User: How does a small protein grip a surface that is greasy in one place and positively charged in the next? The target is a DUF4397 domain-containing protein from a Caloramator species. Its site offers leucine, isoleucine, valine, proline and tyrosine side chains, interrupted by arginines, along with strand backbone that needs hydrogen-bonding partners.
Target sequence: MKSGISYIRILHASPNSPAVDVYANDKLIAKNLSYRGFTPYIGVPEGQYRVKVFATGTKEKPVLDTELSLPGNASYTIAAIGNPNEISLFPIVEHQKSLSPGKLFLRFAHLSPNAPSVDIVTTDGKKLFEDISYKEVDDYIEVNPGTYSIKINPSGTNNTVLFVPNIRLLPNRYYTIYAVGLVGGKPSLQVLIPLDGTSYLRE
Starting binder, the first baseline: SEEESAKTIARLVKEYAKENGYSEDEAEELAERAYYYISSYNIYGGDDPYYGFANFTEDDVKELFDKLVDIWNL

Co-folded model of the target and the binder:
């Protein structure tokens, strides 16, 4: 455990926004980050940060100017979310949780700005996550490794808005499923399933 | 493939670290972090599915290395 350090990465989850440059306290922390992209984790001291987001190649007017508090001893995915005229930063802590050997943790983050609340259901009918609204993160569940096919349904319906076959999940890892994009629009609704930093960031 | 690209980039990061004075153990840790960064990027579903970083180049190795080694101080 590294005392006083937070590990952060930036995820661009703002559909139809241009690529961005991100500064924290006037230091560049993401350059030319495009929609669906994420940075590597970097370690930063705990503290208060002034975060400015610019459309790449500009420095006159940030599209976002906000403050972020990072408490240390934690890993974060900081998502740029929302439609272009309502872009915001959404920090998602990747907390540690005791994992049974050979199992994995899976959680869901709803980052699709026009989607209703959703259920995440396996093809055999198991609800993995239920009634998750935009800007909500449902906590880790422990599941077996293997290949999963999932449906994303508006809550309380059997009307599938996204079917995702053949997701391979490996043991001893922490995954977050990020729903991004637009229902009935472009870019279309998709999921991003990166490893959380808890999976491989040590010390 | 994305897996082969991730292994290649990780090996190049390790070699670059050793050329820049890092110990074998430090270079291996940086290579592991590079591997997981490259291989963890998966996109599923939609009209435009995209799996991993198939086009990561050697020019990207230095930039990745620099990001992995620095404790960014604000």
């Amino acid at each position: 455990m590294k005392s006083g350090i937070s590990y952060i990465r930036i995820l661009h989850a703002s559909p139809n926004s241009p690529a961005v440059d991100v500064y924290a306290n006037d230091k560049l922390i993401a350059k030319n980050l495009s929609y669906r992209g994420f940075t590597p984790y970097i370690g930063v001291p705990e503290g208060q940060y002034r975060v400015k987001v610019f459309a790449t190649g500009t420095k006159e007017k940030p599209v976002l100017d906000t403050e972020l508090s990072l408490p240390g001893n934690a890993s974060y995915t900081i998502a740029a979310i929302g439609n272009p005229n309502e872009i915001s930063l959404f920090p998602i802590v990747e907390h540690q949780k005791s994992l049974s050997p050979g199992k994995l943790f899976l959680r869901f983050a709803h980052l699709s700005p026009n989607a209703p609340s959703v259920d995440i259901v396996t093809t055999d009918g198991k609800k993995l996550f239920e009634d998750i609204s935009y800007k909500e993160v449902d906590d880790y569940i422990e599941v077996n490794p293997g290949t999963y096919s999932i449906k994303i349904n508006p809550s309380g319906t059997n009307n599938t808005v996204l079917f995702v076959p053949n997701i391979r999940l490996l043991p001893n890892r922490y995954y977050t499923i990020y729903a991004v994009g637009l229902v009935g629009g472009k870019p279309s609704l998709q999921v991003l399933i990166p490893l959380d930093g808890t999976s491989y960031l040590r010390e | 493939s994305e897996e082969e690209s991730a292994k290649t980039i990780a090996r190049l990061v390790k070699e670059y670290a050793k050329e820049n004075g890092y110990s074998e153990d430090e270079a291996e840790e940086l290579a592991e972090r590079a591997y997981y960064y490259i291989s963890s990027y998966n996109i599923y579903g939609g009209d435009d599915p995209y799996y991993g970083f198939a086009n990561f180049t050697e020019d990207d190795v230095k930039e990745l290395f620099d990001k992995l080694v620095d404790i960014w101080n604000l």

Expert: The binder must cover the greasy parts without stranding the arginines. In the starting model, binder strand 1 pairs with the target's backbone through N42 (to I193) and Y44 (to V191), while helix 2 lays Y36 and Y37 over hydrophobic residues. None of this comes from the bench: structures and binding effects alike are a model's predictions.

User: Take the S40Y mutant first. S40 is on helix 2, against target P194 and L195. What does a much larger side chain do there?

Expert: Predicted affinity decreases, so S40 stays in the baseline. The model can't place Y40 reliably, so the contacts don't explain the loss. Perhaps the space that suits serine is too tight for tyrosine.

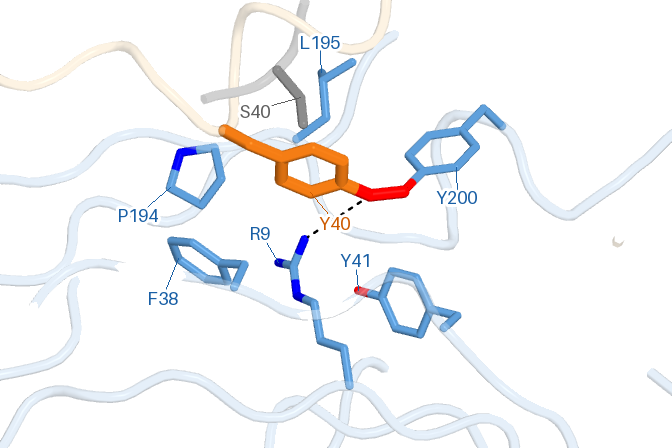
S40Y in close-up, with the old side chain gray, the new one orange, and target residues including P194, L195 and Y200 blue. In every panel, a dashed line is a polar contact in that particular model; the text counts only contacts that most of the models share.

User: Next, R33Q and W72M together. Helix 2's R33 hydrogen-bonds to the backbone of target Y41, and helix 3's W72 lightly touches target I42.

Expert: This mutant is predicted to be harmless, about level with the baseline, which is kept. Q33 only grazes target Y200 and L201, and M72 has no lasting contact. Either the old contacts matter little to the prediction or the two effects offset each other; the pair can't tell us which.

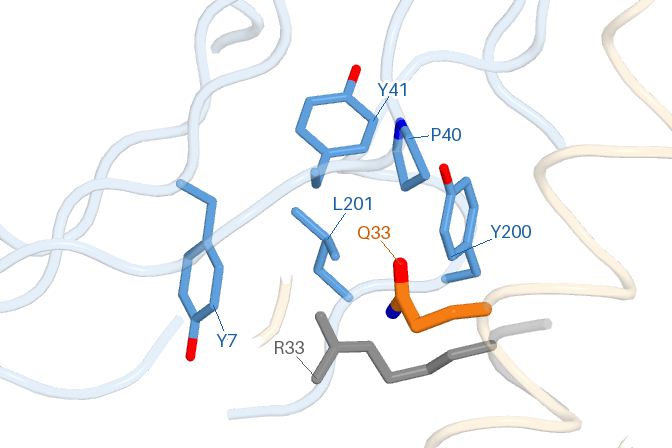
R33Q beside target P40, Y41, Y200 and L201.

User: What about L64I on helix 3? L64 has no steady contact with the target.

Expert: The calculation neither favors nor disfavors it, and the baseline stands. I64 makes no steady contact either. The two side chains are similar in size and greasiness, which probably explains the small effect.

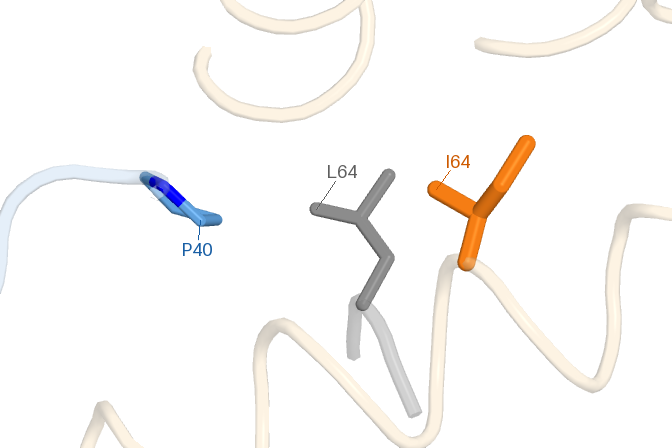
L64I near target P40.

User: Now S39E on helix 2 with D60N on helix 3. Neither S39 nor D60 touches the target.

Expert: This mutant is much more likely to bind, by the model, and both replacements enter the baseline. E39 forms a salt bridge with target R173, while N60 still touches nothing. Pairing opposite charges is a plausible reason, but the replacements arrive together, so the credit remains open.

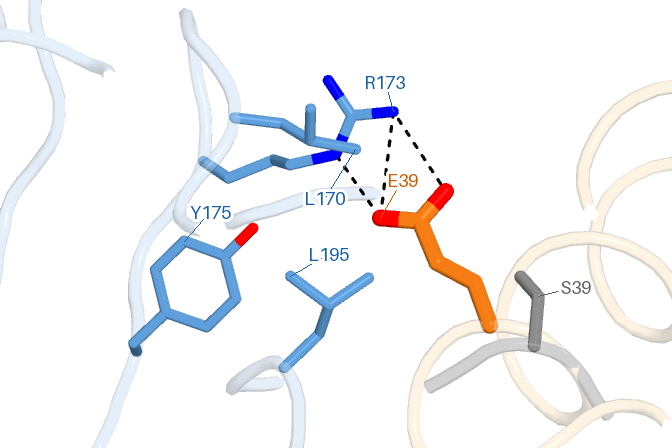
S39E beside target L170, R173, Y175 and L195.

User: From that new baseline, K67E reverses a charge on helix 3. K67 only brushes target P40.

Expert: The replacement is predicted to be helpful, a plain gain, and E67 is carried forward. It rests more firmly against P40, and the unchanged R33 hydrogen-bonds to the backbone of target Y41. The fuller contacts may contribute.

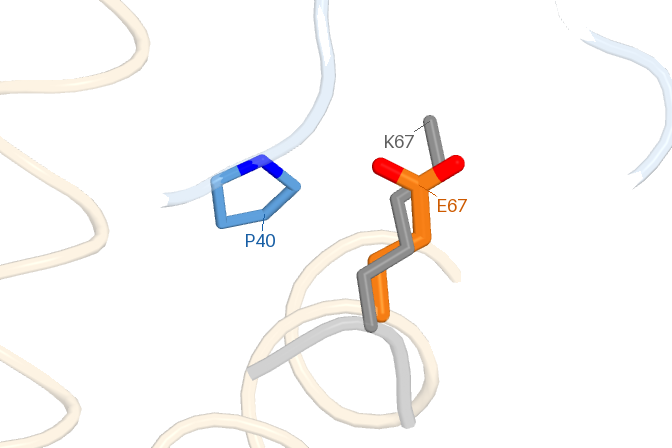
K67E beside target P40.

User: Then two binder tyrosines change at once, Y36D and Y41K. Y36 packs against target L195 and Y200, and Y41 against target F38.

Expert: Predicted affinity decreases sharply, and the baseline keeps both tyrosines. Neither new side chain is placed reliably. Swapping aromatic groups for charged ones against hydrophobic neighbors probably costs contact, though this mutant can't divide the blame.

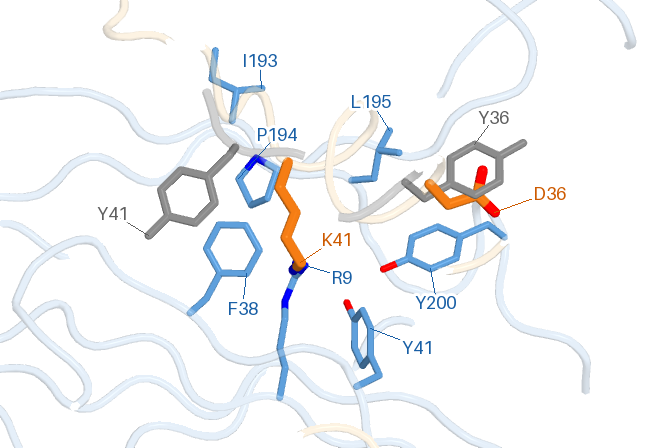
Y36D and Y41K laid onto the earlier design's pose, near target F38, P194, L195 and Y200.

User: Consider Y37L with E67M. Y37 packs on target F38, T39 and P40 and hydrogen-bonds to the backbone of F38, while E67 rests on P40.

Expert: The calculation strongly disfavors this mutant, so neither replacement is kept. Neither new side chain gets a dependable position. Leucine is greasy but can't make tyrosine's side-chain hydrogen bond, a possible part of the loss; E67M may share in it.

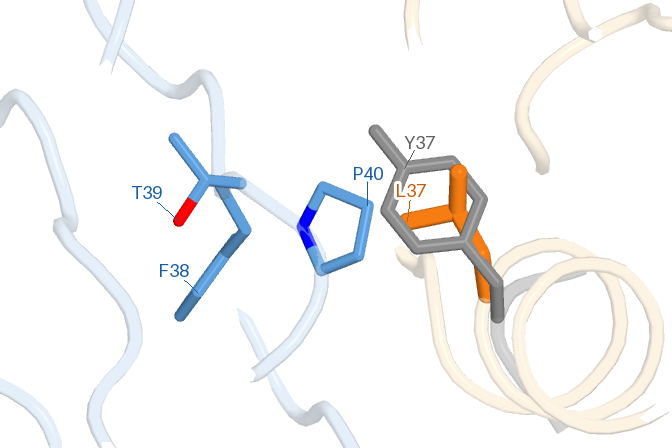
Y37L beside target F38, T39 and P40.

User: E2D and L68M come next. E2, on helix 1, has no steady target contact; L68, on helix 3, packs on target P40.

Expert: Together they are predicted to be helpful, again a plain gain, and both join the baseline. D2 forms a salt bridge with target R168, and M68 keeps the contact with P40. The new charge pair is a reasonable explanation, but the replacements aren't tested separately.

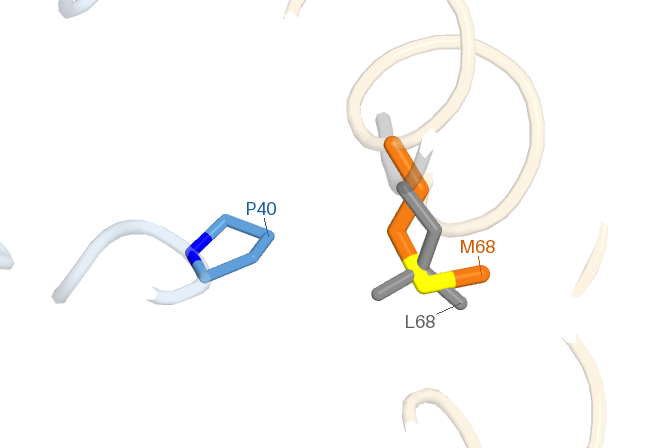
L68M beside target P40.

User: What of L64E and I71F, both on helix 3? L64 now grazes target P40, and I71 packs on P40 and I42.

Expert: This mutant is far less likely to bind, by the model, and the baseline is unchanged. E64 loses its touch, and F71 turns to target L28 and I29. E67 and M68 lose P40, and D2 loses R168. The larger F71 may disturb the packing, but L64E can't be excluded.

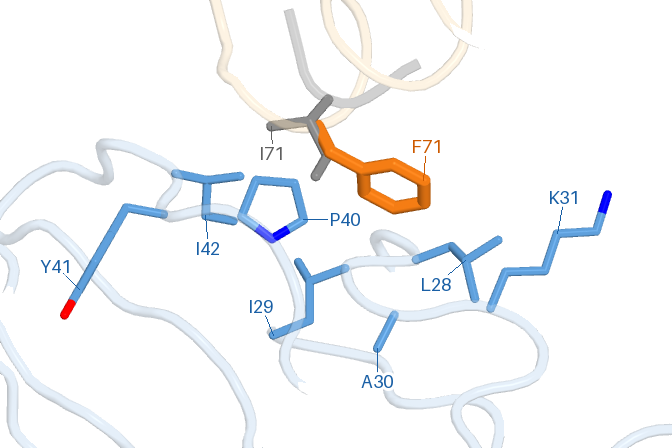
I71F near target L28, I29, P40 and I42.

User: Does Y36 need to be aromatic? Y36I keeps a greasy side chain where tyrosine packs on target L195 and Y200.

Expert: The replacement is predicted to be very harmful, so Y36 remains. I36 still meets Y200 but loses L195, and neighboring S40 loses its contacts with F38 and the backbone of L195. Isoleucine is smaller and not aromatic, so it probably covers less of this surface.

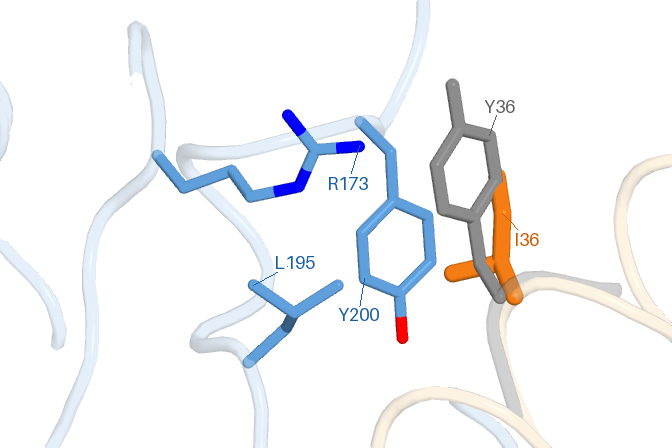
Y36I beside target R173, L195 and Y200.

User: D2M and E39D change both acids at once. D2 is paired with target R168; E39 is paired with R173 and also packs on L195.

Expert: Predicted affinity decreases, and the baseline retains D2 and E39. M2 merely skims R168 and L170, and D39 does little more with R173 and L195. Methionine has no charge and aspartate is shorter than glutamate, so both pairings probably suffer; their shares are unknown.

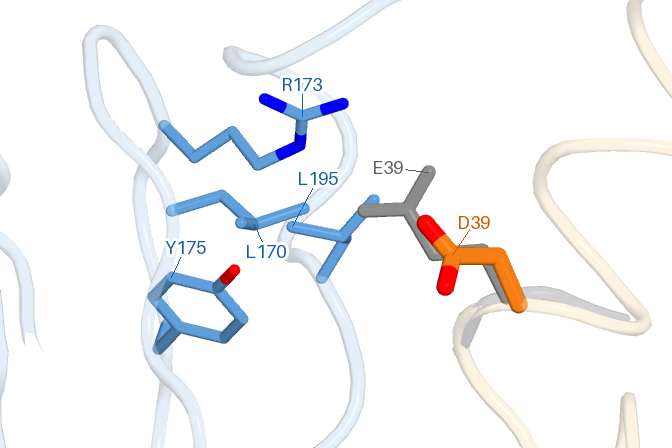
E39D beside target L170, R173, Y175 and L195.

User: Y37D, alone, puts a charge where tyrosine packs on target F38, T39 and P40.

Expert: The calculation disfavors it heavily, and Y37 stays. D37 hydrogen-bonds to target Y200 instead, the whole pose shifts, and the salt bridges from D2 to R168 and D48 to R36 disappear. A small charged group probably can't replace tyrosine's broad packing.

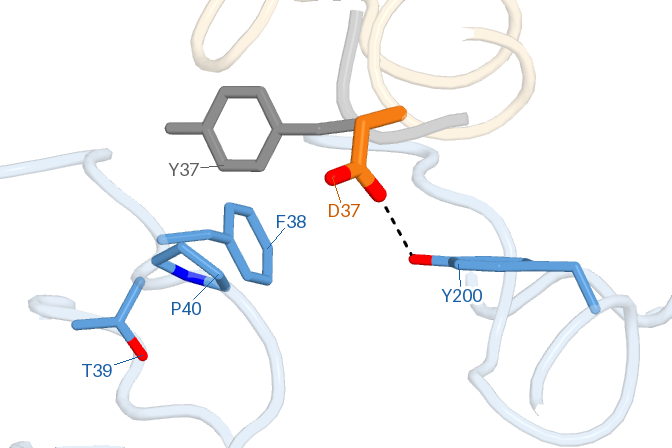
Y37D near target F38, T39, P40 and Y200.

User: Y37F is a smaller change in shape, though it comes with E67G. The old residues are Y37, as before, and E67 on target P40.

Expert: The pair is predicted to be harmful, and the baseline holds. F37 still packs on F38, T39 and P40 but lacks the hydroxyl needed for the hydrogen bond. G67, with no side chain, only grazes P40, Y41 and I42 of the target. Either change could contribute.

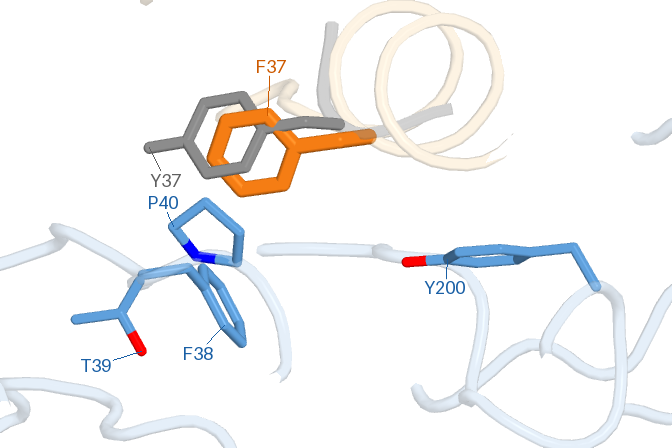
Y37F beside target F38, T39, P40 and Y200.

User: E39S restores the original serine at 39 but leaves N60 alone. E39 holds target R173 and packs on L195.

Expert: It is far less likely to bind, by the model, so E39 is kept. S39 makes no steady contact, the pose shifts, and D2 loses R168. Uncharged serine can't form the salt bridge. With N60 still present, this suggests that E39 matters greatly to the earlier gain.

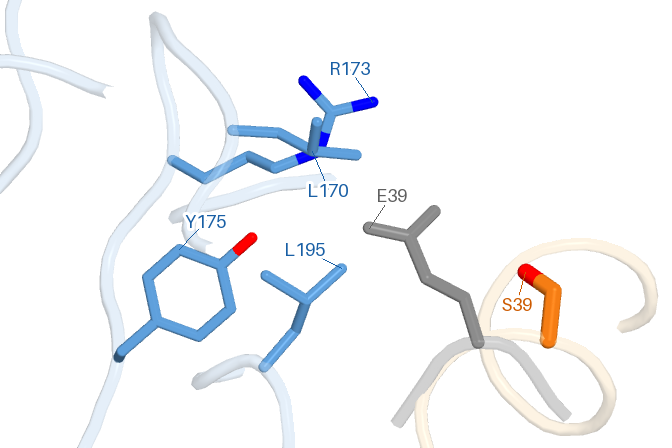
E39S beside target L170, R173, Y175 and L195.

User: Now Y36D without Y41K. Y36 still packs on target L195 and Y200.

Expert: Predicted affinity decreases greatly, and the baseline stands. D36 just grazes Y200, while Y37 loses T39 and P40. Charge is probably a poor substitute for aromatic packing here. Y36D alone is enough for a large predicted loss; what Y41K adds remains unknown.

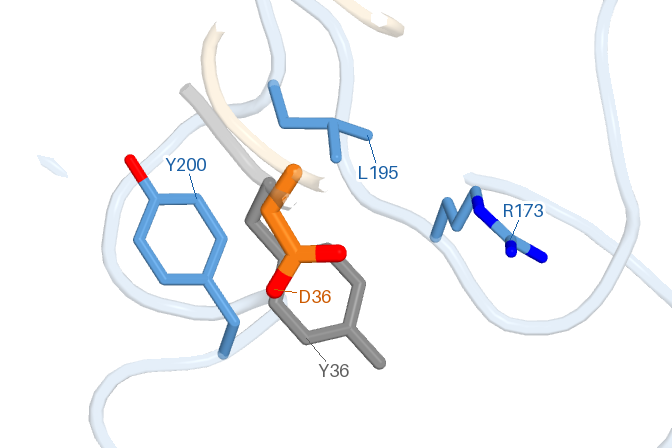
Y36D beside target R173, L195 and Y200.

User: Which design is best overall, and what does it teach?

Expert: The best is the baseline carrying E2D, S39E, D60N, K67E and L68M, predicted to bind far better than the start.
Final binder: SDEESAKTIARLVKEYAKENGYSEDEAEELAERAYYYIESYNIYGGDDPYYGFANFTEDNVKELFDEMVDIWNL

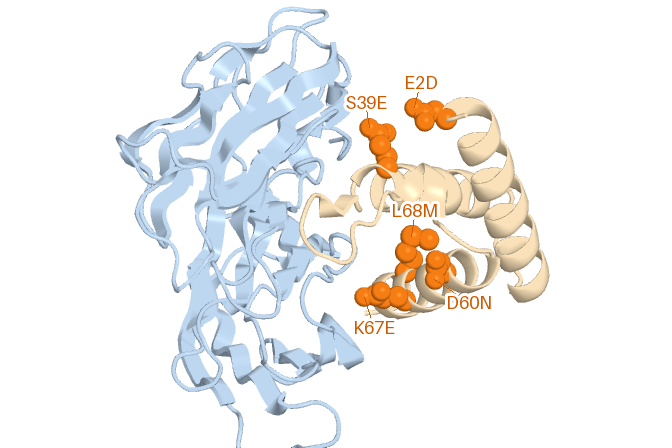
The whole final complex, with the target pale blue, the binder pale orange, and side chains that differ from the start as orange spheres.

User: So what does this target want from a binder?

Expert: The predictions favor an aromatic core on helix 2, flanked by acids. Position 36 wants tyrosine against L195 and Y200; isoleucine and aspartate both fare far worse. Position 37 also favors tyrosine, which combines packing on F38, T39 and P40 with a hydrogen bond. Aspartate alone is strongly disfavored there, while the leucine and phenylalanine results are clouded by changes at 67.

Position 39 wants an acid long enough to reach R173: serine is far worse, and aspartate looks weaker, though it is tested only alongside D2M. An acid at position 2 may help by pairing with R168, but no mutant isolates it. Position 40 favors small serine over bulky tyrosine. On helix 3, glutamate beats lysine at 67, and greasy residues at 68 and 71 cover P40; a bulkier 71 is suspect, not proven harmful. Strand 1's backbone pairing through N42 and Y44 is present from start to finish but is never tested by replacement, so keeping it is the cautious choice.